Engineering an antibody Fv against a response regulator receiver protein

A tyrosine projected from a helix of the target, within reach of both antibody variable domains, VH and VL. Around it lay a largely hydrophobic helical surface and loops rich in aspartate. The target was a response regulator receiver protein from the Microgenomates group. All structures and binding changes described here were computed by a model, not measured.

Target sequence: MKKILIIEDDFYIRSLYRQSFLNANYEVDEAADGDEALNLFKTRNYDIILLDIMLPRVNGLDVLRIIRSIASPKSKTSVFVMTNLGSGNETNEAMKIGANKCILKANYEPHQLVKEVDDYLLSKNTANASSQTTVPQSSS

Starting design: VH: DVQLKQSGPGLVQPSQSLSITCTVSGFGFSSFSYHWVRQSPGKGLEWLGVIIPFGVGFYNAAFISRLTISKDNSKSQVFFKMNSLQANDTGIYYCGRALSSGIIGYWGQGTSVTVSS VL: DIQMTQTTSSLSASLGDRVTISCRASQDVSYYLNWYQQKPDGTVKLLIYYASRLYSGVPSRFSGSGSGTDYSLTISNLEQEDIATYFCQQYYGKTATFGGGTKLEIK

Predicted complex (target, then binder):
Amino acid sequence: MKKILIIEDDFYIRSLYRQSFLNANYEVDEAADGDEALNLFKTRNYDIILLDIMLPRVNGLDVLRIIRSIASPKSKTSVFVMTNLGSGNETNEAMKIGANKCILKANYEPHQLVKEVDDYLLSKNTANASSQTTVPQSSS
Amino acid sequence: DVQLKQSGPGLVQPSQSLSITCTVSGFGFSSFSYHWVRQSPGKGLEWLGVIIPFGVGFYNAAFISRLTISKDNSKSQVFFKMNSLQANDTGIYYCGRALSSGIIGYWGQGTSVTVSS
Amino acid sequence: DIQMTQTTSSLSASLGDRVTISCRASQDVSYYLNWYQQKPDGTVKLLIYYASRLYSGVPSRFSGSGSGTDYSLTISNLEQEDIATYFCQQYYGKTATFGGGTKLEIK
Repeated sequence: MKKILIIEDDFYIRSLYRQSFLNANYEVDEAADGDEALNLFKTRNYDIILLDIMLPRVNGLDVLRIIRSIASPKSKTSVFVMTNLGSGNETNEAMKIGANKCILKANYEPHQLVKEVDDYLLSKNTANASSQTTVPQSSS
Repeated sequence: DVQLKQSGPGLVQPSQSLSITCTVSGFGFSSFSYHWVRQSPGKGLEWLGVIIPFGVGFYNAAFISRLTISKDNSKSQVFFKMNSLQANDTGIYYCGRALSSGIIGYWGQGTSVTVSS
Repeated sequence: DIQMTQTTSSLSASLGDRVTISCRASQDVSYYLNWYQQKPDGTVKLLIYYASRLYSGVPSRFSGSGSGTDYSLTISNLEQEDIATYFCQQYYGKTATFGGGTKLEIK
């Protein structure tokens, strides 16, 4: 069973995402702010994190920086950054910090977001399987 | 600049429907949530509902059976429709645009609604 | 629903005064609290969001504070244009709710 953490302070958007991923057989944890999110992240493992840029008290990109800075394999957890505005500056900054994808919320109905996540995780598992079966030749 | 302009005032007879159009100028209409709030002498300010960016409405439980919020992204318009109005629905109805979440950063001018007895 | 209480419905103060308007929630709202100003003509503006963040263009004489269930709006150096009704609003719960308002009058 795939496990997702949804980090979104908007109750209505978060509730809709939760229900959509539950319907898709995900185990779902939720956080409404960065502190709650980081506490869950410290104690649990996730296949993917949905992270809103606009969080109470902190920029969501600061949460991403913390996730990526942890001395643990968990620092590699897949993260989709969610935004209301498709500004190139936000998108570029998120990708530089280590987001795996940026999603403009208005472009994705909940079932479409589930599909994006499913397709991403499938492609990641295929890439990981290829990497595990292929050892790079280090010849000169 | 973001501005929200509401359709004109309404005199509504009991049991009739109320329709208000909120026309939004400025950038980014489709990417924001829009809230509706009313003000009445008996209950002060009441949150009625919201429409989020992908067009799904969420409503105050007290109004869900008779309230529909919708929008048209191509016209930058949000629509409010409430059925079966009664005298205690008299008040001023506001549309608002969220900065984020439930933070209503821009408010319409209000639509005065009177439900005659 | 989370009930928001502003126990002072009306407040009179002099120009230049510091006034504090209180707001209490029926449960912890974790800083998900806004303050709005409604002018006598019905115009509504956001003043403070997320308990203490000053909205763009709002004079710095406005400030917000508090945590948990207890929040306050402070207006320092009161000016004539501050004649208005002030509302708190929580957005922590399923249904956003407003306080009953505090009407501020000069003198």

Numbering is sequential along each chain. Antibody residues carry the prefix VH or VL, and all others belong to the target.

At the start, that tyrosine, Y12, met VH W47, VH V50, VH F58 and the backbone of VL K94. CDR-H2 extended across L16, Y17 and A106, while CDR-L1 and CDR-L2 faced D9, P56 and R57. Each step mutated the incumbent, the best design so far, and was compared with it.

1. VH F58→W left predicted affinity about the same. In CDR-H2, phenylalanine had rested against Y12 and L16. Tryptophan kept Y12 but exchanged L16 for S15, and VH P53 lost contact with A106. The larger ring apparently rearranged contacts without net benefit, and phenylalanine stayed.

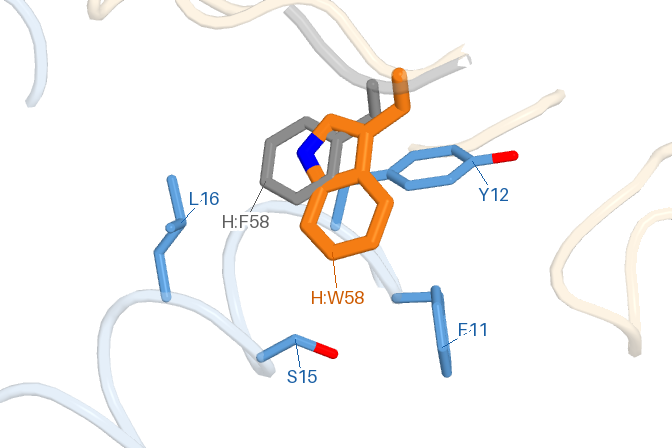
VH F58→W beside Y12, S15 and L16, with the old side chain gray, the new one orange and target residues blue. Dashes in these pictures mark polar contacts in a single prediction; some don't hold up in repeat predictions, and the text doesn't count them.

2. VH S31→Y with VL A96→V came out behind in the prediction. The CDR-H1 serine had hydrogen-bonded to the backbone of N84, whereas tyrosine lay against N84 and A106 without that bond. VL position 96, in CDR-L3, had no consistent target contact in either form. The lost bond was a plausible cause, although the mutations were not separated. Both were discarded.

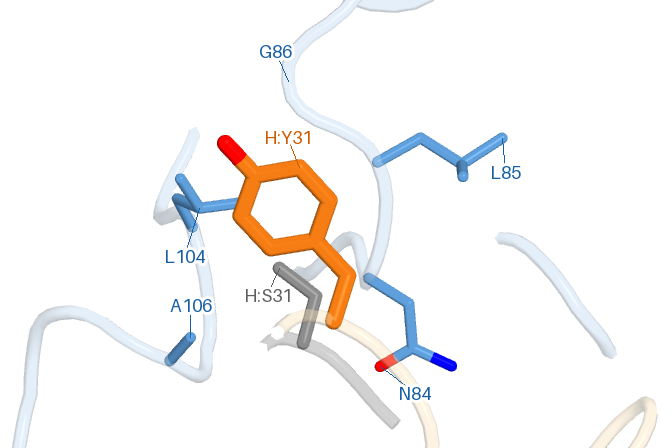
VH S31→Y near N84, L85 and A106.

3. VH P53→L raised predicted affinity. Proline at this CDR-H2 position had reached only A106, while leucine also met I13 and K105. Its longer nonpolar side chain probably covered more of the helical surface, and the variant became the incumbent.

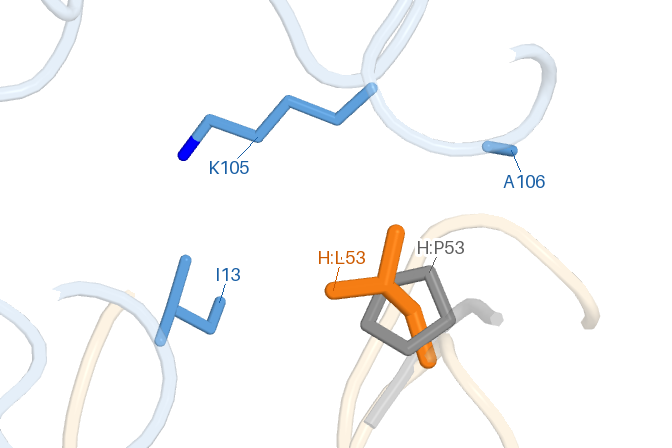
VH P53→L with I13, K105 and A106.

4. For the adjacent VH F54→W, the predicted effect was positive. Phenylalanine had contacted Y17, E109 and P110. Tryptophan retained these, added I13, L16, K105 and Y108, and hydrogen-bonded to the backbones of K105 and Y108. An indole offers both a broad nonpolar face and an NH donor, a combination that likely suited this site. The mutation was carried forward.

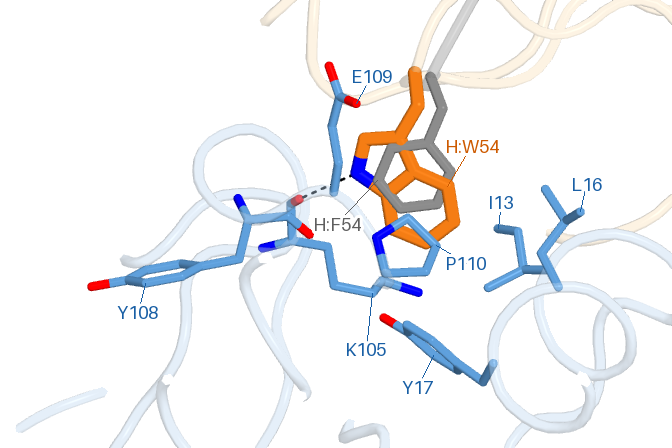
VH F54→W among I13, L16, Y17, K105, Y108, E109 and P110.

5. With VH S101→V and VL Y50→D, predicted affinity fell sharply. Valine in CDR-H3 met D9 and D10, as serine had. In CDR-L2, aspartate only grazed P56 and R57, against which tyrosine had rested, although VL Y32 gained contact with P56. Lost packing, added negative charge near an acidic surface, or a branched nonpolar group beside aspartates could each have contributed. Neither mutation was kept.

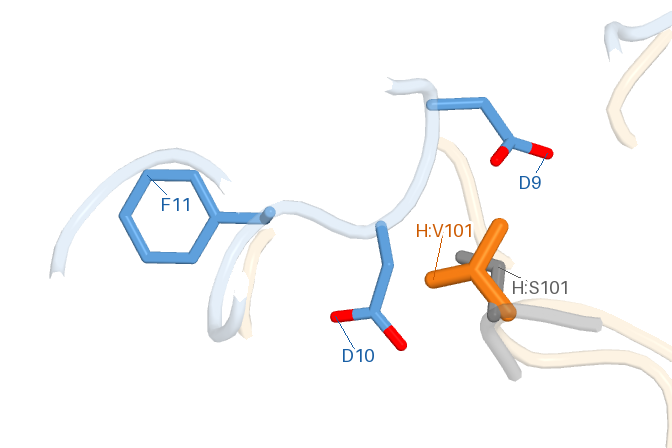
VH S101→V beside D9, D10 and F11.

6. At the same positions, VH S101→N with VL Y50→I was about neutral in the prediction. Asparagine preserved the contacts with D9 and D10 and added hydrogen bonds to D9, including its backbone. Isoleucine maintained contact with P56 and R57. Elsewhere, VH S100 gained M54, VL Y31 gained R57 and VL Y32 gained P56. The contacts did not explain the lack of improvement, and the incumbent stood.

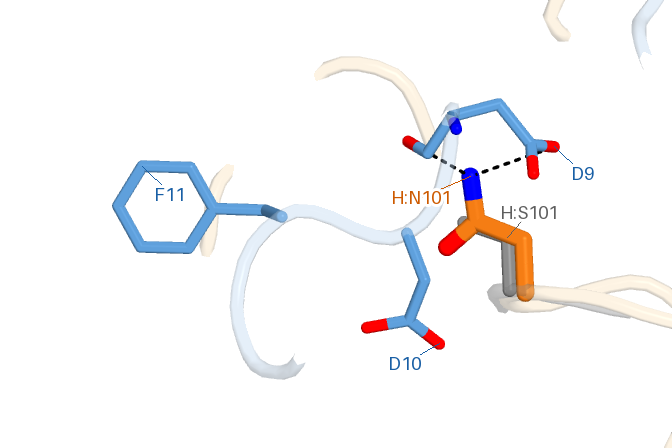
VH S101→N beside D9, D10 and F11.

7. VH I52→Y had a strongly negative predicted effect. This CDR-H2 isoleucine had only brushed Y12, I13 and L16. Tyrosine pressed against D10, Y12 and I13 and hydrogen-bonded to D10, but VH V50 lost its contact with Y12. The ring may have crowded a space better suited to a smaller residue, and it was rejected.

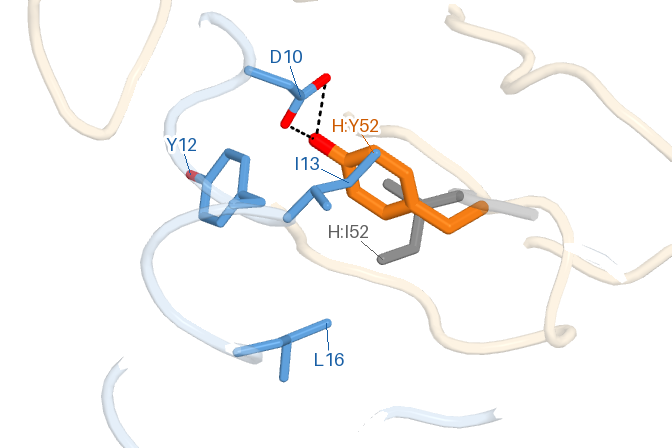
VH I52→Y with D10, Y12, I13 and L16.

8. VH S101→A with VL Y32→R came out ahead in the prediction. Alanine kept serine's contacts with D9 and D10. The CDR-L1 tyrosine had lain at the fringe of A32, D33 and P56, whereas arginine formed salt bridges with D9 and D33 and a hydrogen bond to the A32 backbone. VL Y91 also gained a hydrogen bond to D9, VH S100 met M54, and VL K94 settled against Y12. Charge complementarity was a likely explanation, but neither mutation was tested alone. Both entered the incumbent.

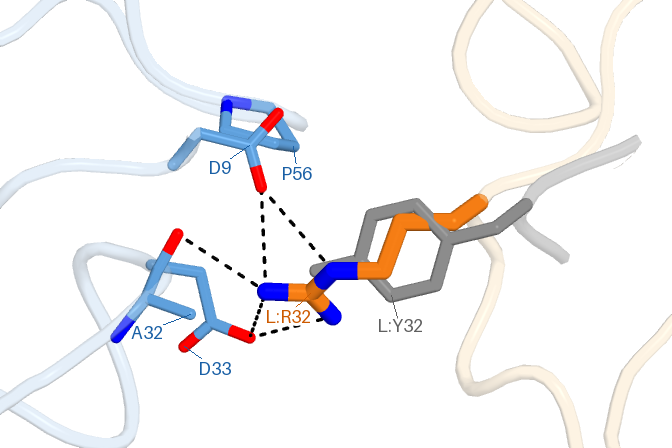
VL Y32→R with D9, A32, D33 and P56.

9. VH S31→N made little difference to predicted affinity. Like serine, asparagine touched N84 and hydrogen-bonded to its backbone, while VL Y49 gained contact with M54. Either small polar residue seemed able to fill this role, and serine was retained.

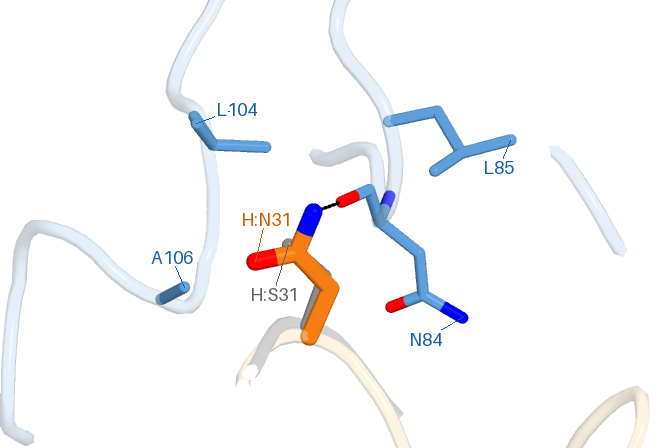
VH S31→N near N84, L85 and A106.

10. After VL S30→M, predicted affinity was essentially unchanged. The CDR-L1 serine had marginal contact with D33, and methionine found no lasting partner. The position probably contributed little to the interface, and the incumbent remained.

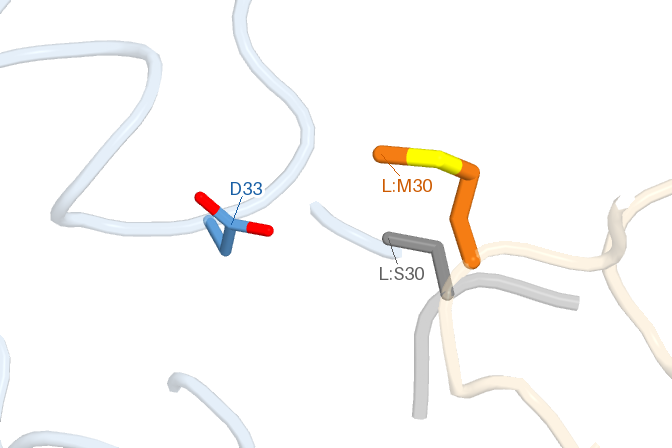
VL S30→M near D33.

11. VH F32→L lowered predicted affinity. The CDR-H1 phenylalanine had lain against N84 and L85, but leucine held neither. The contacts gained by VH S100, VL Y91 and VL K94 in step 8 also disappeared, although VL Y50 acquired a hydrogen bond to D33. The aromatic ring may have helped seat the wider interface, and it was kept.

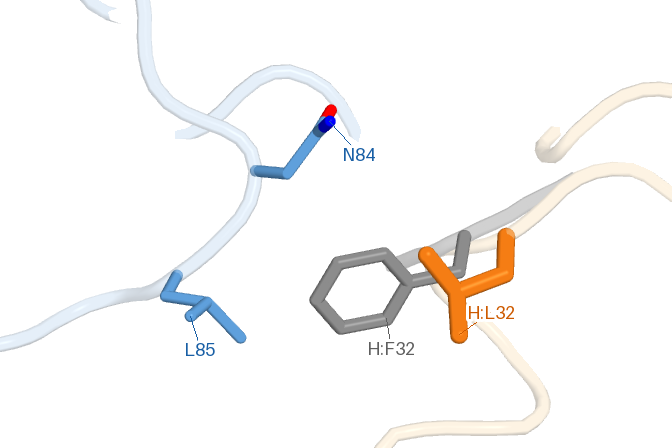
VH F32→L beside N84 and L85.

12. The predicted effect of VH F58→V was negative. Valine still touched Y12 but no longer reached L16, and the same contacts of VH S100, VL Y91 and VL K94 were lost. Tryptophan had given up L16 without penalty in step 1, so a broad aromatic surface seemed more important than that particular contact. The mutation was dropped.

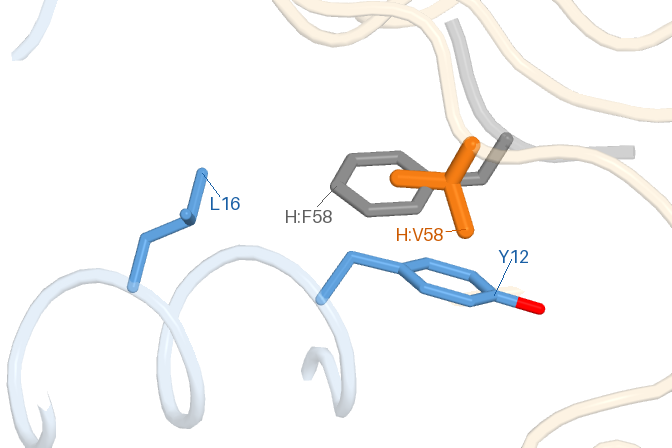
VH F58→V beside Y12 and L16.

13. VH S30→Q with VL R53→T came out about level in the prediction. Glutamine in CDR-H1 made fuller contact with A106 than serine had. Threonine in CDR-L2, like arginine, only skimmed R57, and VL Y50 gained a hydrogen bond to D33. Both mutated positions appeared peripheral, and neither change was adopted.

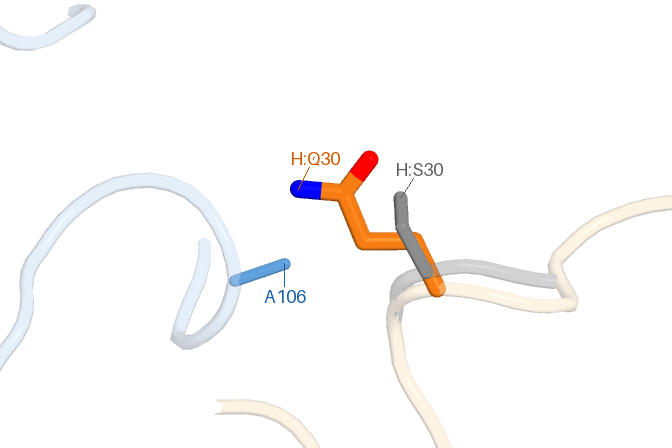
VH S30→Q near A106.

14. With VH I52→T and VL Y50→N, predicted affinity rose. Threonine sat against I13, which isoleucine had only brushed, while asparagine kept tyrosine's contact with P56 but not R57. VH V56 gained L16 and the backbone of VH S31 hydrogen-bonded to N84, although VH L53 lost I13. The smaller side chains may have allowed a closer fit, but their separate contributions were unresolved. Both were carried forward.

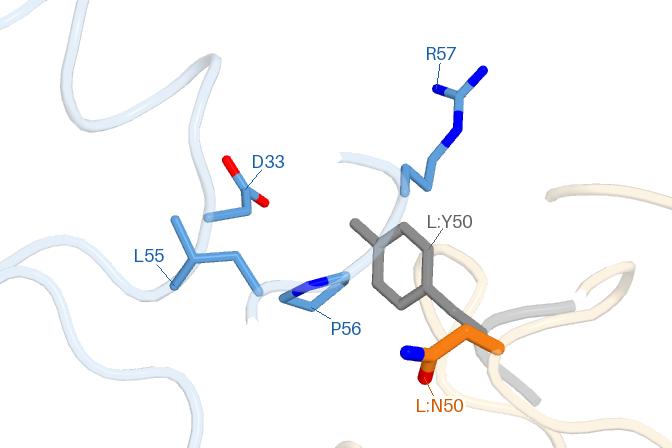
VL Y50→N with D33, L55, P56 and R57.

15. VL Y49→L had no appreciable predicted effect. This framework tyrosine had rested on M54, which leucine scarcely reached, and VH L99 lost its own contact with M54. Some packing there therefore seemed dispensable, but the incumbent kept its tyrosine.

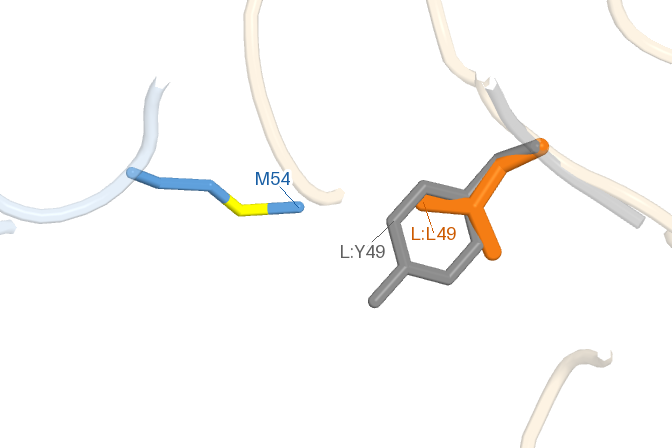
VL Y49→L beside M54.

16. VH F32→L with VH V50→W came out far behind in the prediction. Leucine retained L85 but lost N84. In CDR-H2, tryptophan extended valine's contact with Y12 to D10 and I13. Meanwhile, VH F27 lost L85 and VH S31 lost its hydrogen bonds with N84, though VL R53 gained one to the R57 backbone. The leucine alone had cost less in step 11, so crowding by tryptophan may have added to the penalty, although the incumbents differed. Both mutations were discarded.

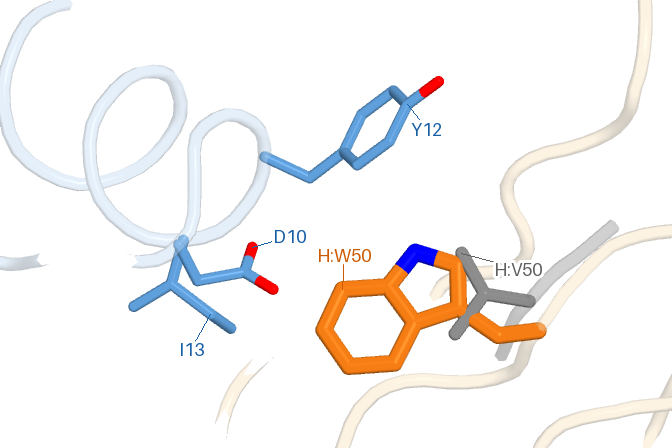
VH V50→W with D10, Y12 and I13.

The best design was the one made in step 14. It carried VH I52→T, VH P53→L, VH F54→W, VH S101→A, VL Y32→R and VL Y50→N. It came out far ahead of the starting design in the prediction, and its interface was modelled with confidence.

Final design: VH: DVQLKQSGPGLVQPSQSLSITCTVSGFGFSSFSYHWVRQSPGKGLEWLGVITLWGVGFYNAAFISRLTISKDNSKSQVFFKMNSLQANDTGIYYCGRALSAGIIGYWGQGTSVTVSS VL: DIQMTQTTSSLSASLGDRVTISCRASQDVSYRLNWYQQKPDGTVKLLIYNASRLYSGVPSRFSGSGSGTDYSLTISNLEQEDIATYFCQQYYGKTATFGGGTKLEIK

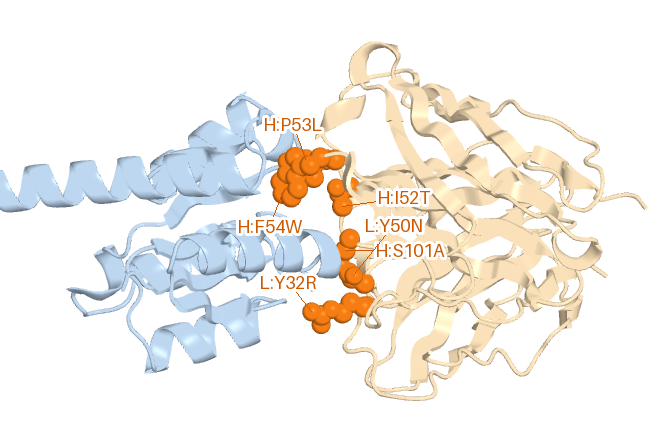
The final complex, with the target pale blue, the antibody pale orange and side chains that differ from the start as orange spheres.

For this target, the predictions favored broad nonpolar coverage of the helices by CDR-H2. The clearest evidence came from single mutations: VH L53 against K105 and A106, and VH W54 against I13, L16 and Y17, with hydrogen bonds to the target backbone. Aromatic residues were preferred at VH 58, beside Y12, and VH 32, beside N84 and L85. A small polar residue able to bond to N84 suited VH 31.

Paired mutations gave less direct support for arginine at VL 32, bridging D9 and D33, together with alanine at VH 101, and for compact, uncharged polar residues at VH 52 and VL 50. The predictions argued against a bulky ring at VH 52, and possibly VH 50, and against smaller aliphatic residues at VH 32 or VH 58. Tyrosine at VH 31, valine at VH 101 and aspartate at VL 50 were suspect, though each was tested only in a pair. Overall, the model favored side chains matched to the local space and charge, and additional contacts alone did not ensure higher predicted affinity.